Mutating a nanobody against a RelE/ParE family toxin

The target is a type II toxin-antitoxin system RelE/ParE family toxin from Hyphomicrobiales.

Target sequence: MIRFAPEAVDDLARVRDFLDVNSPDAAKRAIATLFAALQRLEDFPNLGRPTDDVSIRQIVVPFGSACYVLRYVLGDNGDLLVLRVWHGREART

Starting nanobody, numbered sequentially along the chain: QVQLVESGGGLVQAGGSLRLSCAASGFTIIGVLMYWYRQAPGKEREWVAAILNVDILTEYADSVKGRFTISRDNAKNTVYLQMNSLKPEDTAVYYCYVRGSGDYWGQGTQVTVSA

Here is the predicted structure of the unmutated complex.
């Protein structure tokens, strides 16, 4: 199953809220794009590249001229724990 | 152990409404991406809706947008599918689903929509 850390749930809300100010349609498309990326990760859990912490993987999700970064870990049962969802400008680590 | 139990299916006339329930046990639905699928006779199982948290991530297949609403009750550990403006093509067995090491499906609940 895909599980979300509380911070990752808050990150999704920030993605929606940031875009919703100027373009509710863009906010919907961004969430739908992230959802499609999550479906690919369920089918291909190793799709993400390892980070500096070998237990943590990330995938870059293009959206228009920008991107989002999903950081996740793989659980023992093939479960995914989504740790963070960042806009490309926010990803500093 | 993970269990999903669907209920609320039945026979309804076109234009009618039904509310399906999926009671989860063996895990908390909080922070878990939950799904509804359906399978019509002779067809492949198709995705219908998904939910993570209320008002953050709800997604629908194009064929049901505007007619179906997915929701959840964390206290009851239950996911709902409110189906409005039902059409004969909505006739199917509806399954609750969560992906895991062995894919966890409910037994399904039959929805039949008559003309």

Every structure and binding verdict here comes from a prediction, not a measurement.

The first mutant carries Y35L in the binder's CDR1. Y35 rests against target F35, Q39 and E42 and hydrogen bonds to Q39 and E42. The mutation is predicted to be harmful, and the starting design remains the incumbent. No reliable complex emerges, but leucine probably lacks the reach and polar tip that this target helix calls for.

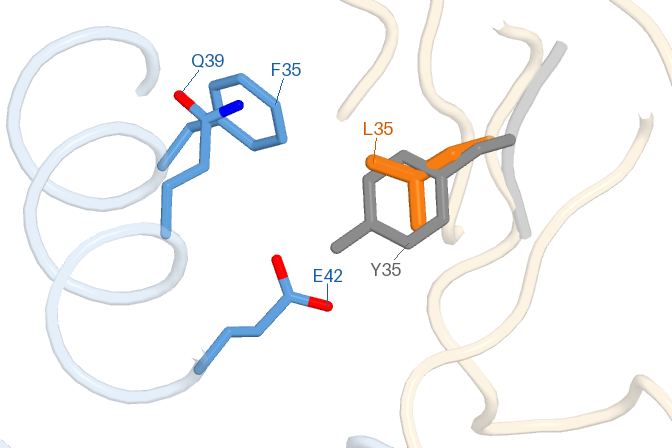
Y35L beside target F35, Q39 and E42, with the old side chain gray, the new one orange and target residues blue. Dashes in these pictures mark polar contacts in a single prediction; the text goes by what most predictions agree on, which may be fewer bonds.

The next mutant combines V32P in CDR1 with I56P in CDR2. V32 touches target M1 and R3, while I56 lies on target L12 and A13. Together they are predicted to be very harmful, and the binder's placement becomes uncertain. Proline restricts the backbone and removes its amide hydrogen, so either loop may be distorted.

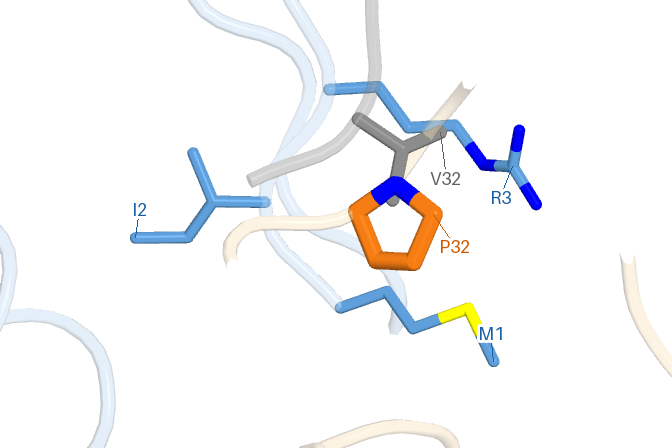
V32P with target M1, I2 and R3.

L33I changes a CDR1 residue that contacts target I2 and F35 and shares a backbone hydrogen bond with I2. This is predicted to be very harmful, with no dependable pose. Isoleucine branches closer to the backbone than leucine, which may disturb pairing with the target strand.

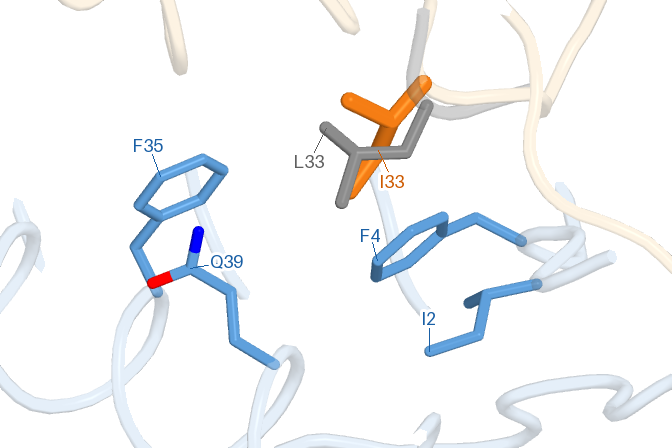
L33I among target I2, F4, F35 and Q39.

In CDR3, R99Y comes with G100V. R99 pairs its backbone with target M1, leans on E42 and forms a salt bridge with D43; G100 only grazes target M1, N77 and D79. The pair is predicted to be severely harmful, and its contacts are unresolved. Losing either the positive charge or glycine's flexibility could be responsible.

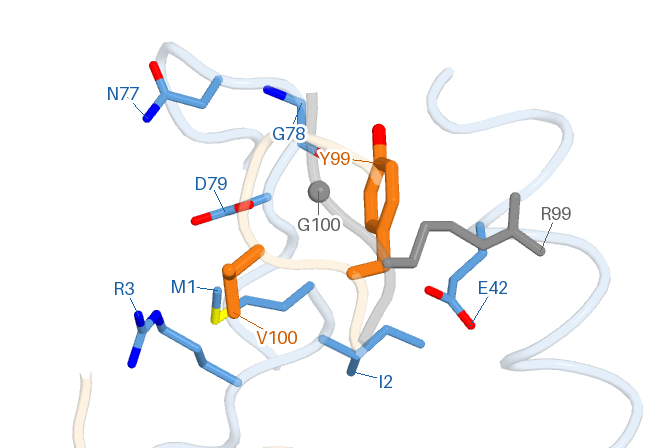
R99Y and G100V, overlaid on the incumbent's pose, near target M1, E42, N77 and D79.

F27L and L52E alter a CDR1 contact with target M1 and a CDR2 contact with target F4, respectively. The combination is predicted to be very harmful and cannot be placed with confidence. Burying a carboxylate against phenylalanine is a plausible cost, though F27L may contribute.

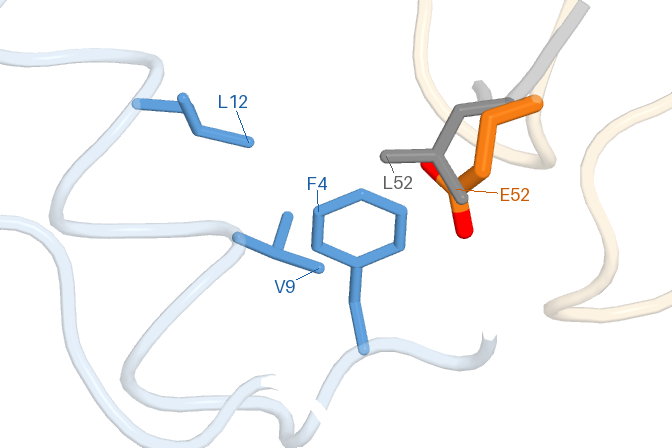
L52E facing target F4, V9 and L12.

Another mutant joins V32F, I56M and G100Y. V32 sits on target M1 and R3, I56 meets target L12 and A13, and G100 skims target M1, N77 and D79. These mutations are predicted to be strongly harmful. No trustworthy structure shows why, although the added rings may crowd the target's N-terminus.

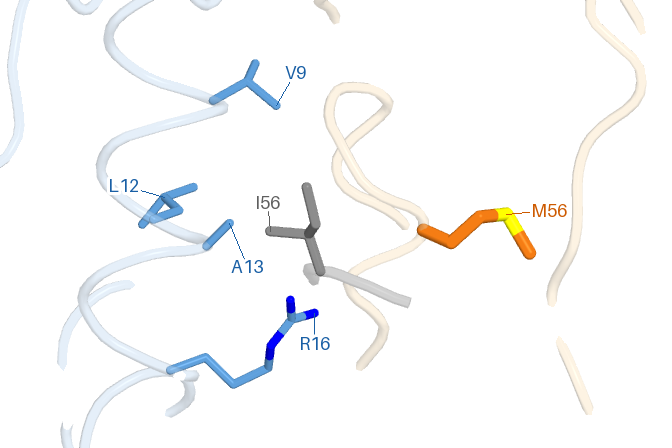
I56M, overlaid on the incumbent's pose, with target V9, L12, A13 and R16.

Y35I returns to the tyrosine that contacts target F35, Q39 and E42. Isoleucine here is predicted to be very harmful, leaving the pose in doubt. Like leucine, it offers no side-chain hydrogen bond, which suggests that hydrophobicity alone is insufficient at this position.

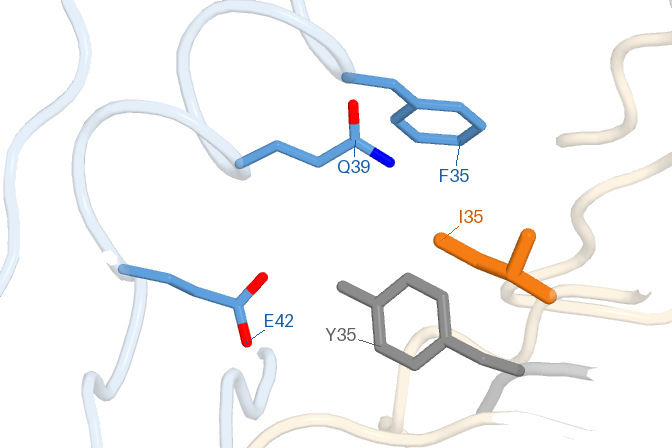
Y35I next to target F35, Q39 and E42.

F27D and I56L replace the ring on target M1 and the side chain on target L12 and A13. The pair is predicted to be helpful, and this mutant becomes the incumbent. D27 forms a salt bridge with target R3, while L56 keeps the old helix contacts and adds target R16. Binder I30 gains a backbone hydrogen bond to R3, and binder S101 loses its backbone pairing with target N77. Charge complementarity and better helix packing are both plausible reasons, and neither mutation is tested alone.

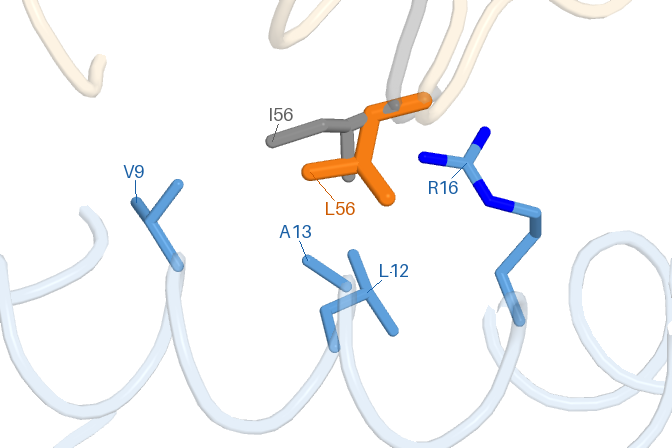
I56L against target V9, L12, A13 and R16.

V98I enlarges a CDR3 residue that touches target M1. The change is predicted to be very harmful, and no convincing complex results. There may be no room for even one more carbon beside M1.

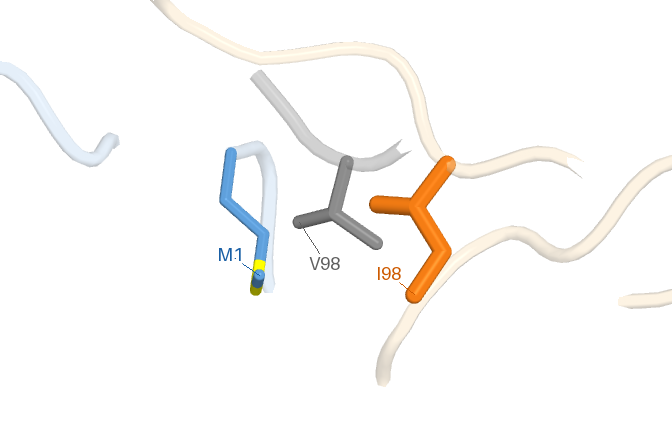
V98I beside target M1.

I30R and Y35E both fall in CDR1. The I30 backbone bonds to target R3, and Y35 contacts target F35, Q39 and E42. Predicted to be severely harmful, the pair yields no clear binding mode. Like charges could repel at either site, with arginine near R3 and glutamate near E42.

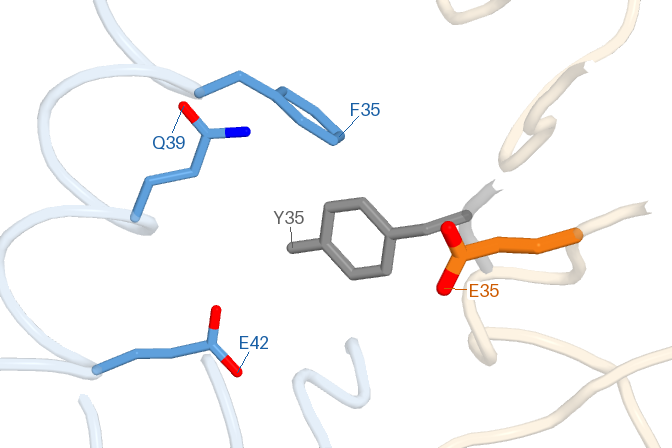
Y35E with target F35, Q39 and E42.

G31A and L52M both border target F4, which G31 holds backbone to backbone and L52 touches with its side chain. The mutations are predicted to be very harmful, and their arrangement is uncertain. Packing around F4 may be upset, but the effect cannot be assigned to either one.

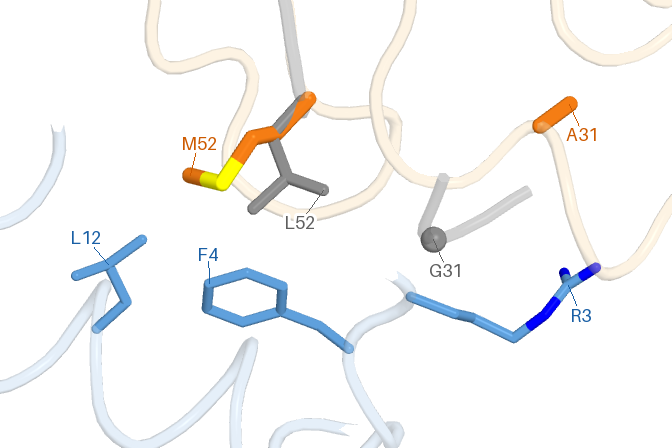
L52M and G31A, overlaid on the incumbent's pose, near target R3, F4 and L12.

G31N changes only the glycine that pairs with target F4. It is predicted to be helpful and joins F27D and I56L in the incumbent. N31 preserves the backbone hydrogen bond and now nestles against target F4 and V9. The likely gain is that asparagine fills space glycine left empty while keeping the strand pairing intact.

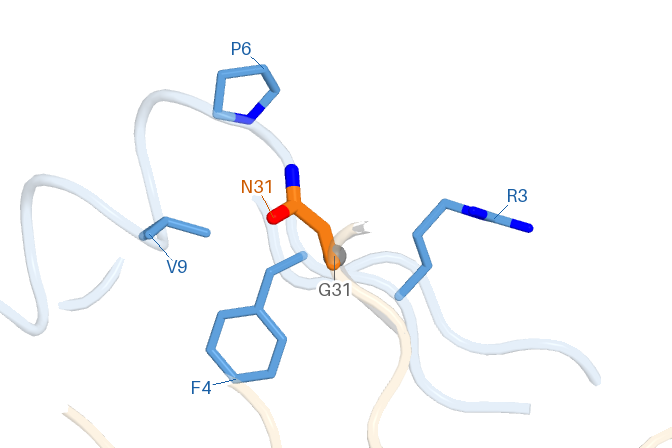
G31N among target R3, F4, P6 and V9.

N53I and V54P in CDR2 arrive with D103N in CDR3. None of the old residues touches the target consistently. The set is predicted to be helpful, so all three are carried forward. I53 now rests on target V9, while P54 and N103 make no lasting contact. Binder N31 gives up V9 but adds a hydrogen bond to the target F4 backbone, and binder R99 loses one to the target E42 backbone. Hydrophobic cover for V9 could explain the gain, as could a stiffer loop, but no mutation is isolated.

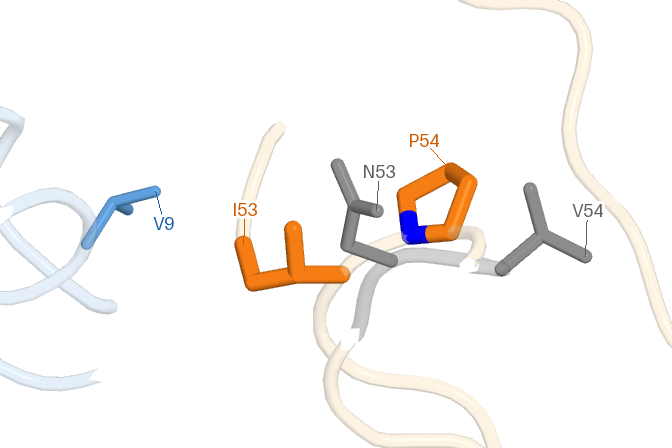
N53I and V54P near target V9.

N31I, V32Y and L52W surround the target's N-terminal strand. N31 bonds to and touches target F4, V32 contacts target M1 and R3, and L52 also meets F4. This combination is predicted to be very harmful, with no credible pose. The larger rings may not fit, and isoleucine cannot make asparagine's side-chain hydrogen bond.

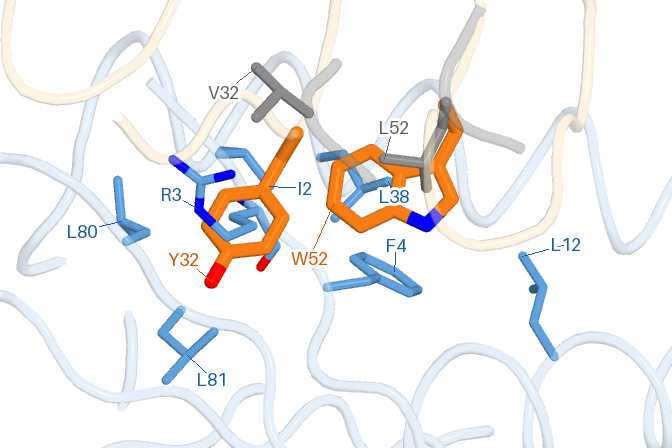
L52W and V32Y, overlaid on the incumbent's pose, with target I2, R3, F4 and L12.

A50L and E59Q in CDR2 accompany R99Q. A50 touches target F35, E59 touches target A32 and F35, and R99 engages target M1, E42 and D43. The three are predicted to be strongly harmful. The binder shifts: L50 still meets F35, Q59 bonds to the target K28 backbone, and Q99 lies on target I2 and Q39. Despite some new contacts elsewhere, the D43 salt bridge disappears, as do backbone hydrogen bonds to target M1, I2 and R3. Loosening this grip on the strand probably outweighs the gains.

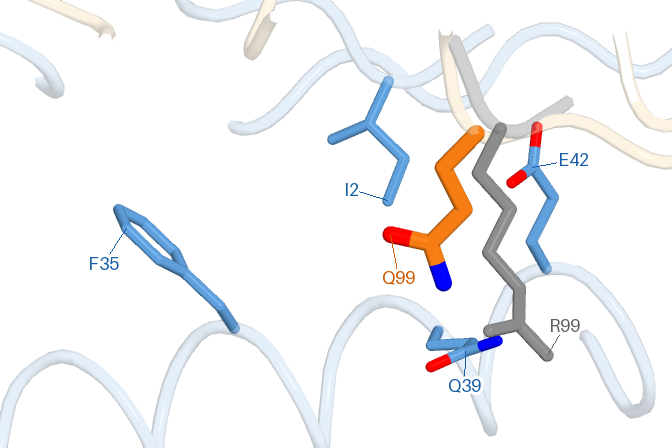
R99Q, with the old binder overlaid on the new pose, near target I2, F35, Q39 and E42.

T28W and R99W introduce tryptophans into CDR1 and CDR3. The T28 backbone bonds to target R3, while R99 holds target M1, E42 and D43. The result is predicted to be very harmful. W28 hardly reaches R3, and binder I30 loses its bond there. W99 touches target I2, L38, Q39 and E42 and hydrogen bonds to E42, but lacks the M1 pairing and D43 salt bridge. Broader packing apparently does not repay the lost polar interactions.

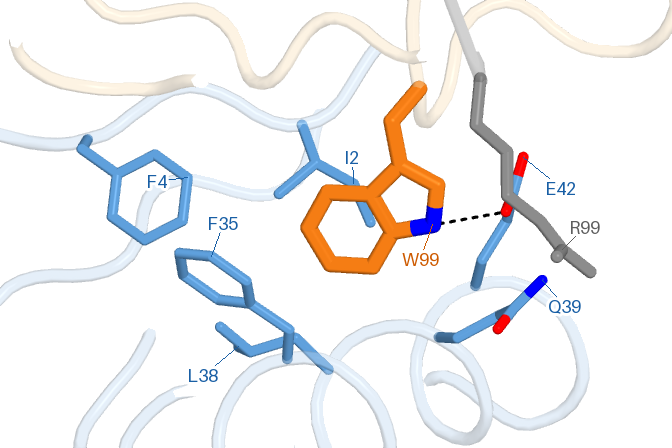
R99W, with the old binder overlaid on the new pose, among target I2, L38, Q39 and E42.

A50M lengthens the small CDR2 side chain against target F35. On its own, it is predicted to be severely harmful, and the complex is poorly defined. Alanine probably leaves room for the target's ring, a reading also consistent with the mutant containing A50L.

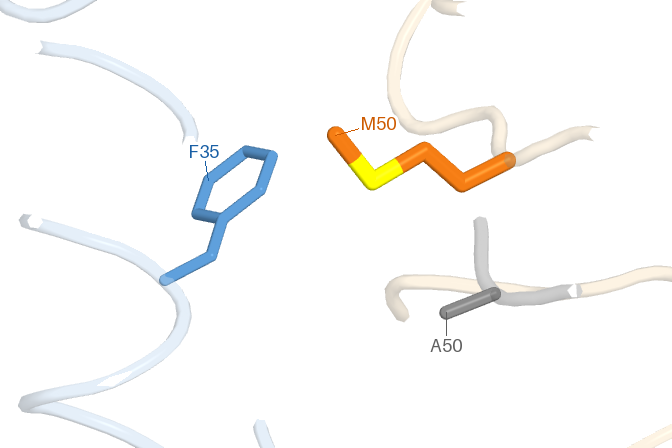
A50M facing target F35.

Y35W is paired with L56F. In the incumbent, Y35 touches target F35 and E42 and bonds to E42, while L56 spans target L12, A13 and R16. The two mutations are predicted to be very harmful. W35 keeps the E42 bond and touches target Q39 but leaves F35, and F56 loses L12. Binder W47 also parts from F35, and binder D55 loses its backbone bond to R16. New packing appears on target M1, I2 and V9, yet the bulkier rings seem to unseat the binder from the helices.

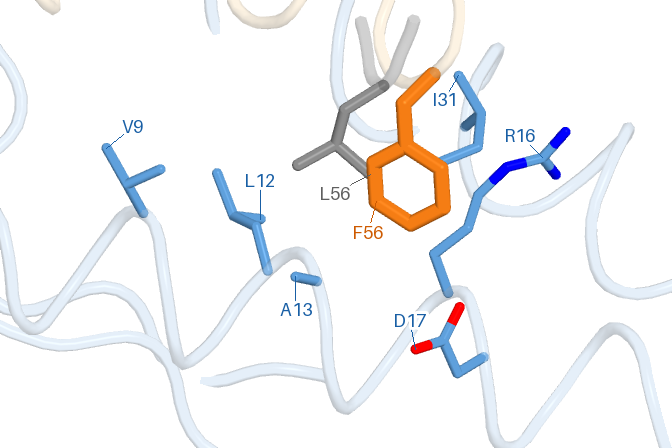
L56F with target V9, L12, A13, R16, D17 and I31.

The best design carries F27D, G31N, N53I, V54P, I56L and D103N, which together are predicted to be very helpful relative to the start.

Final sequence: QVQLVESGGGLVQAGGSLRLSCAASGDTIINVLMYWYRQAPGKEREWVAAILIPDLLTEYADSVKGRFTISRDNAKNTVYLQMNSLKPEDTAVYYCYVRGSGNYWGQGTQVTVSA

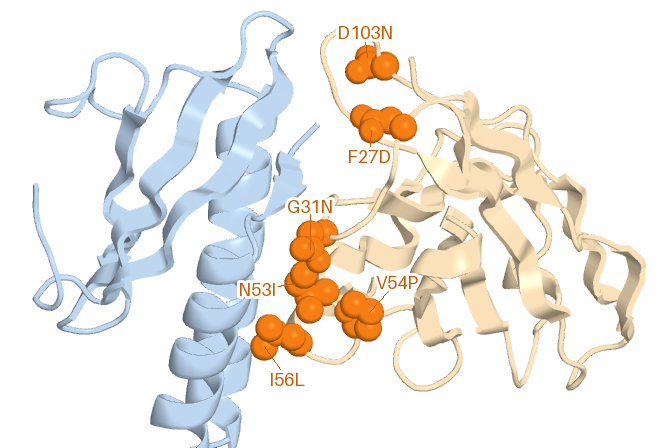
The final complex, with the target pale blue, the binder pale orange and side chains that differ from the start as orange spheres.

The predictions favor a binder that grips the target's N-terminal strand through its backbone, with binder N31, L33 and R99 pairing with target F4, I2 and M1. They favor asparagine over glycine at 31, and leucine at 33 and valine at 98 over isoleucine. In the best design, complementary charges flank this pairing: binder D27 meets target R3, and binder R99 meets target D43.

On the helices, the preferred design surrounds target F35 with binder L33, Y35, W47, A50, L57 and E59. Position 50 does best small, and position 35 does best as tyrosine, which both touches F35 and hydrogen bonds to target E42. Medium aliphatic residues at binder 53 and 56 cover target V9, L12, A13 and R16, although each arrives alongside other mutations.

The predictions argue against aliphatic replacements for binder Y35 and extra bulk at 50 or 98. With less certainty, because the mutations come in groups, they also disfavor replacing binder R99 or L52, putting proline or large rings at 32 or 56, and placing like charges near target R3 or E42.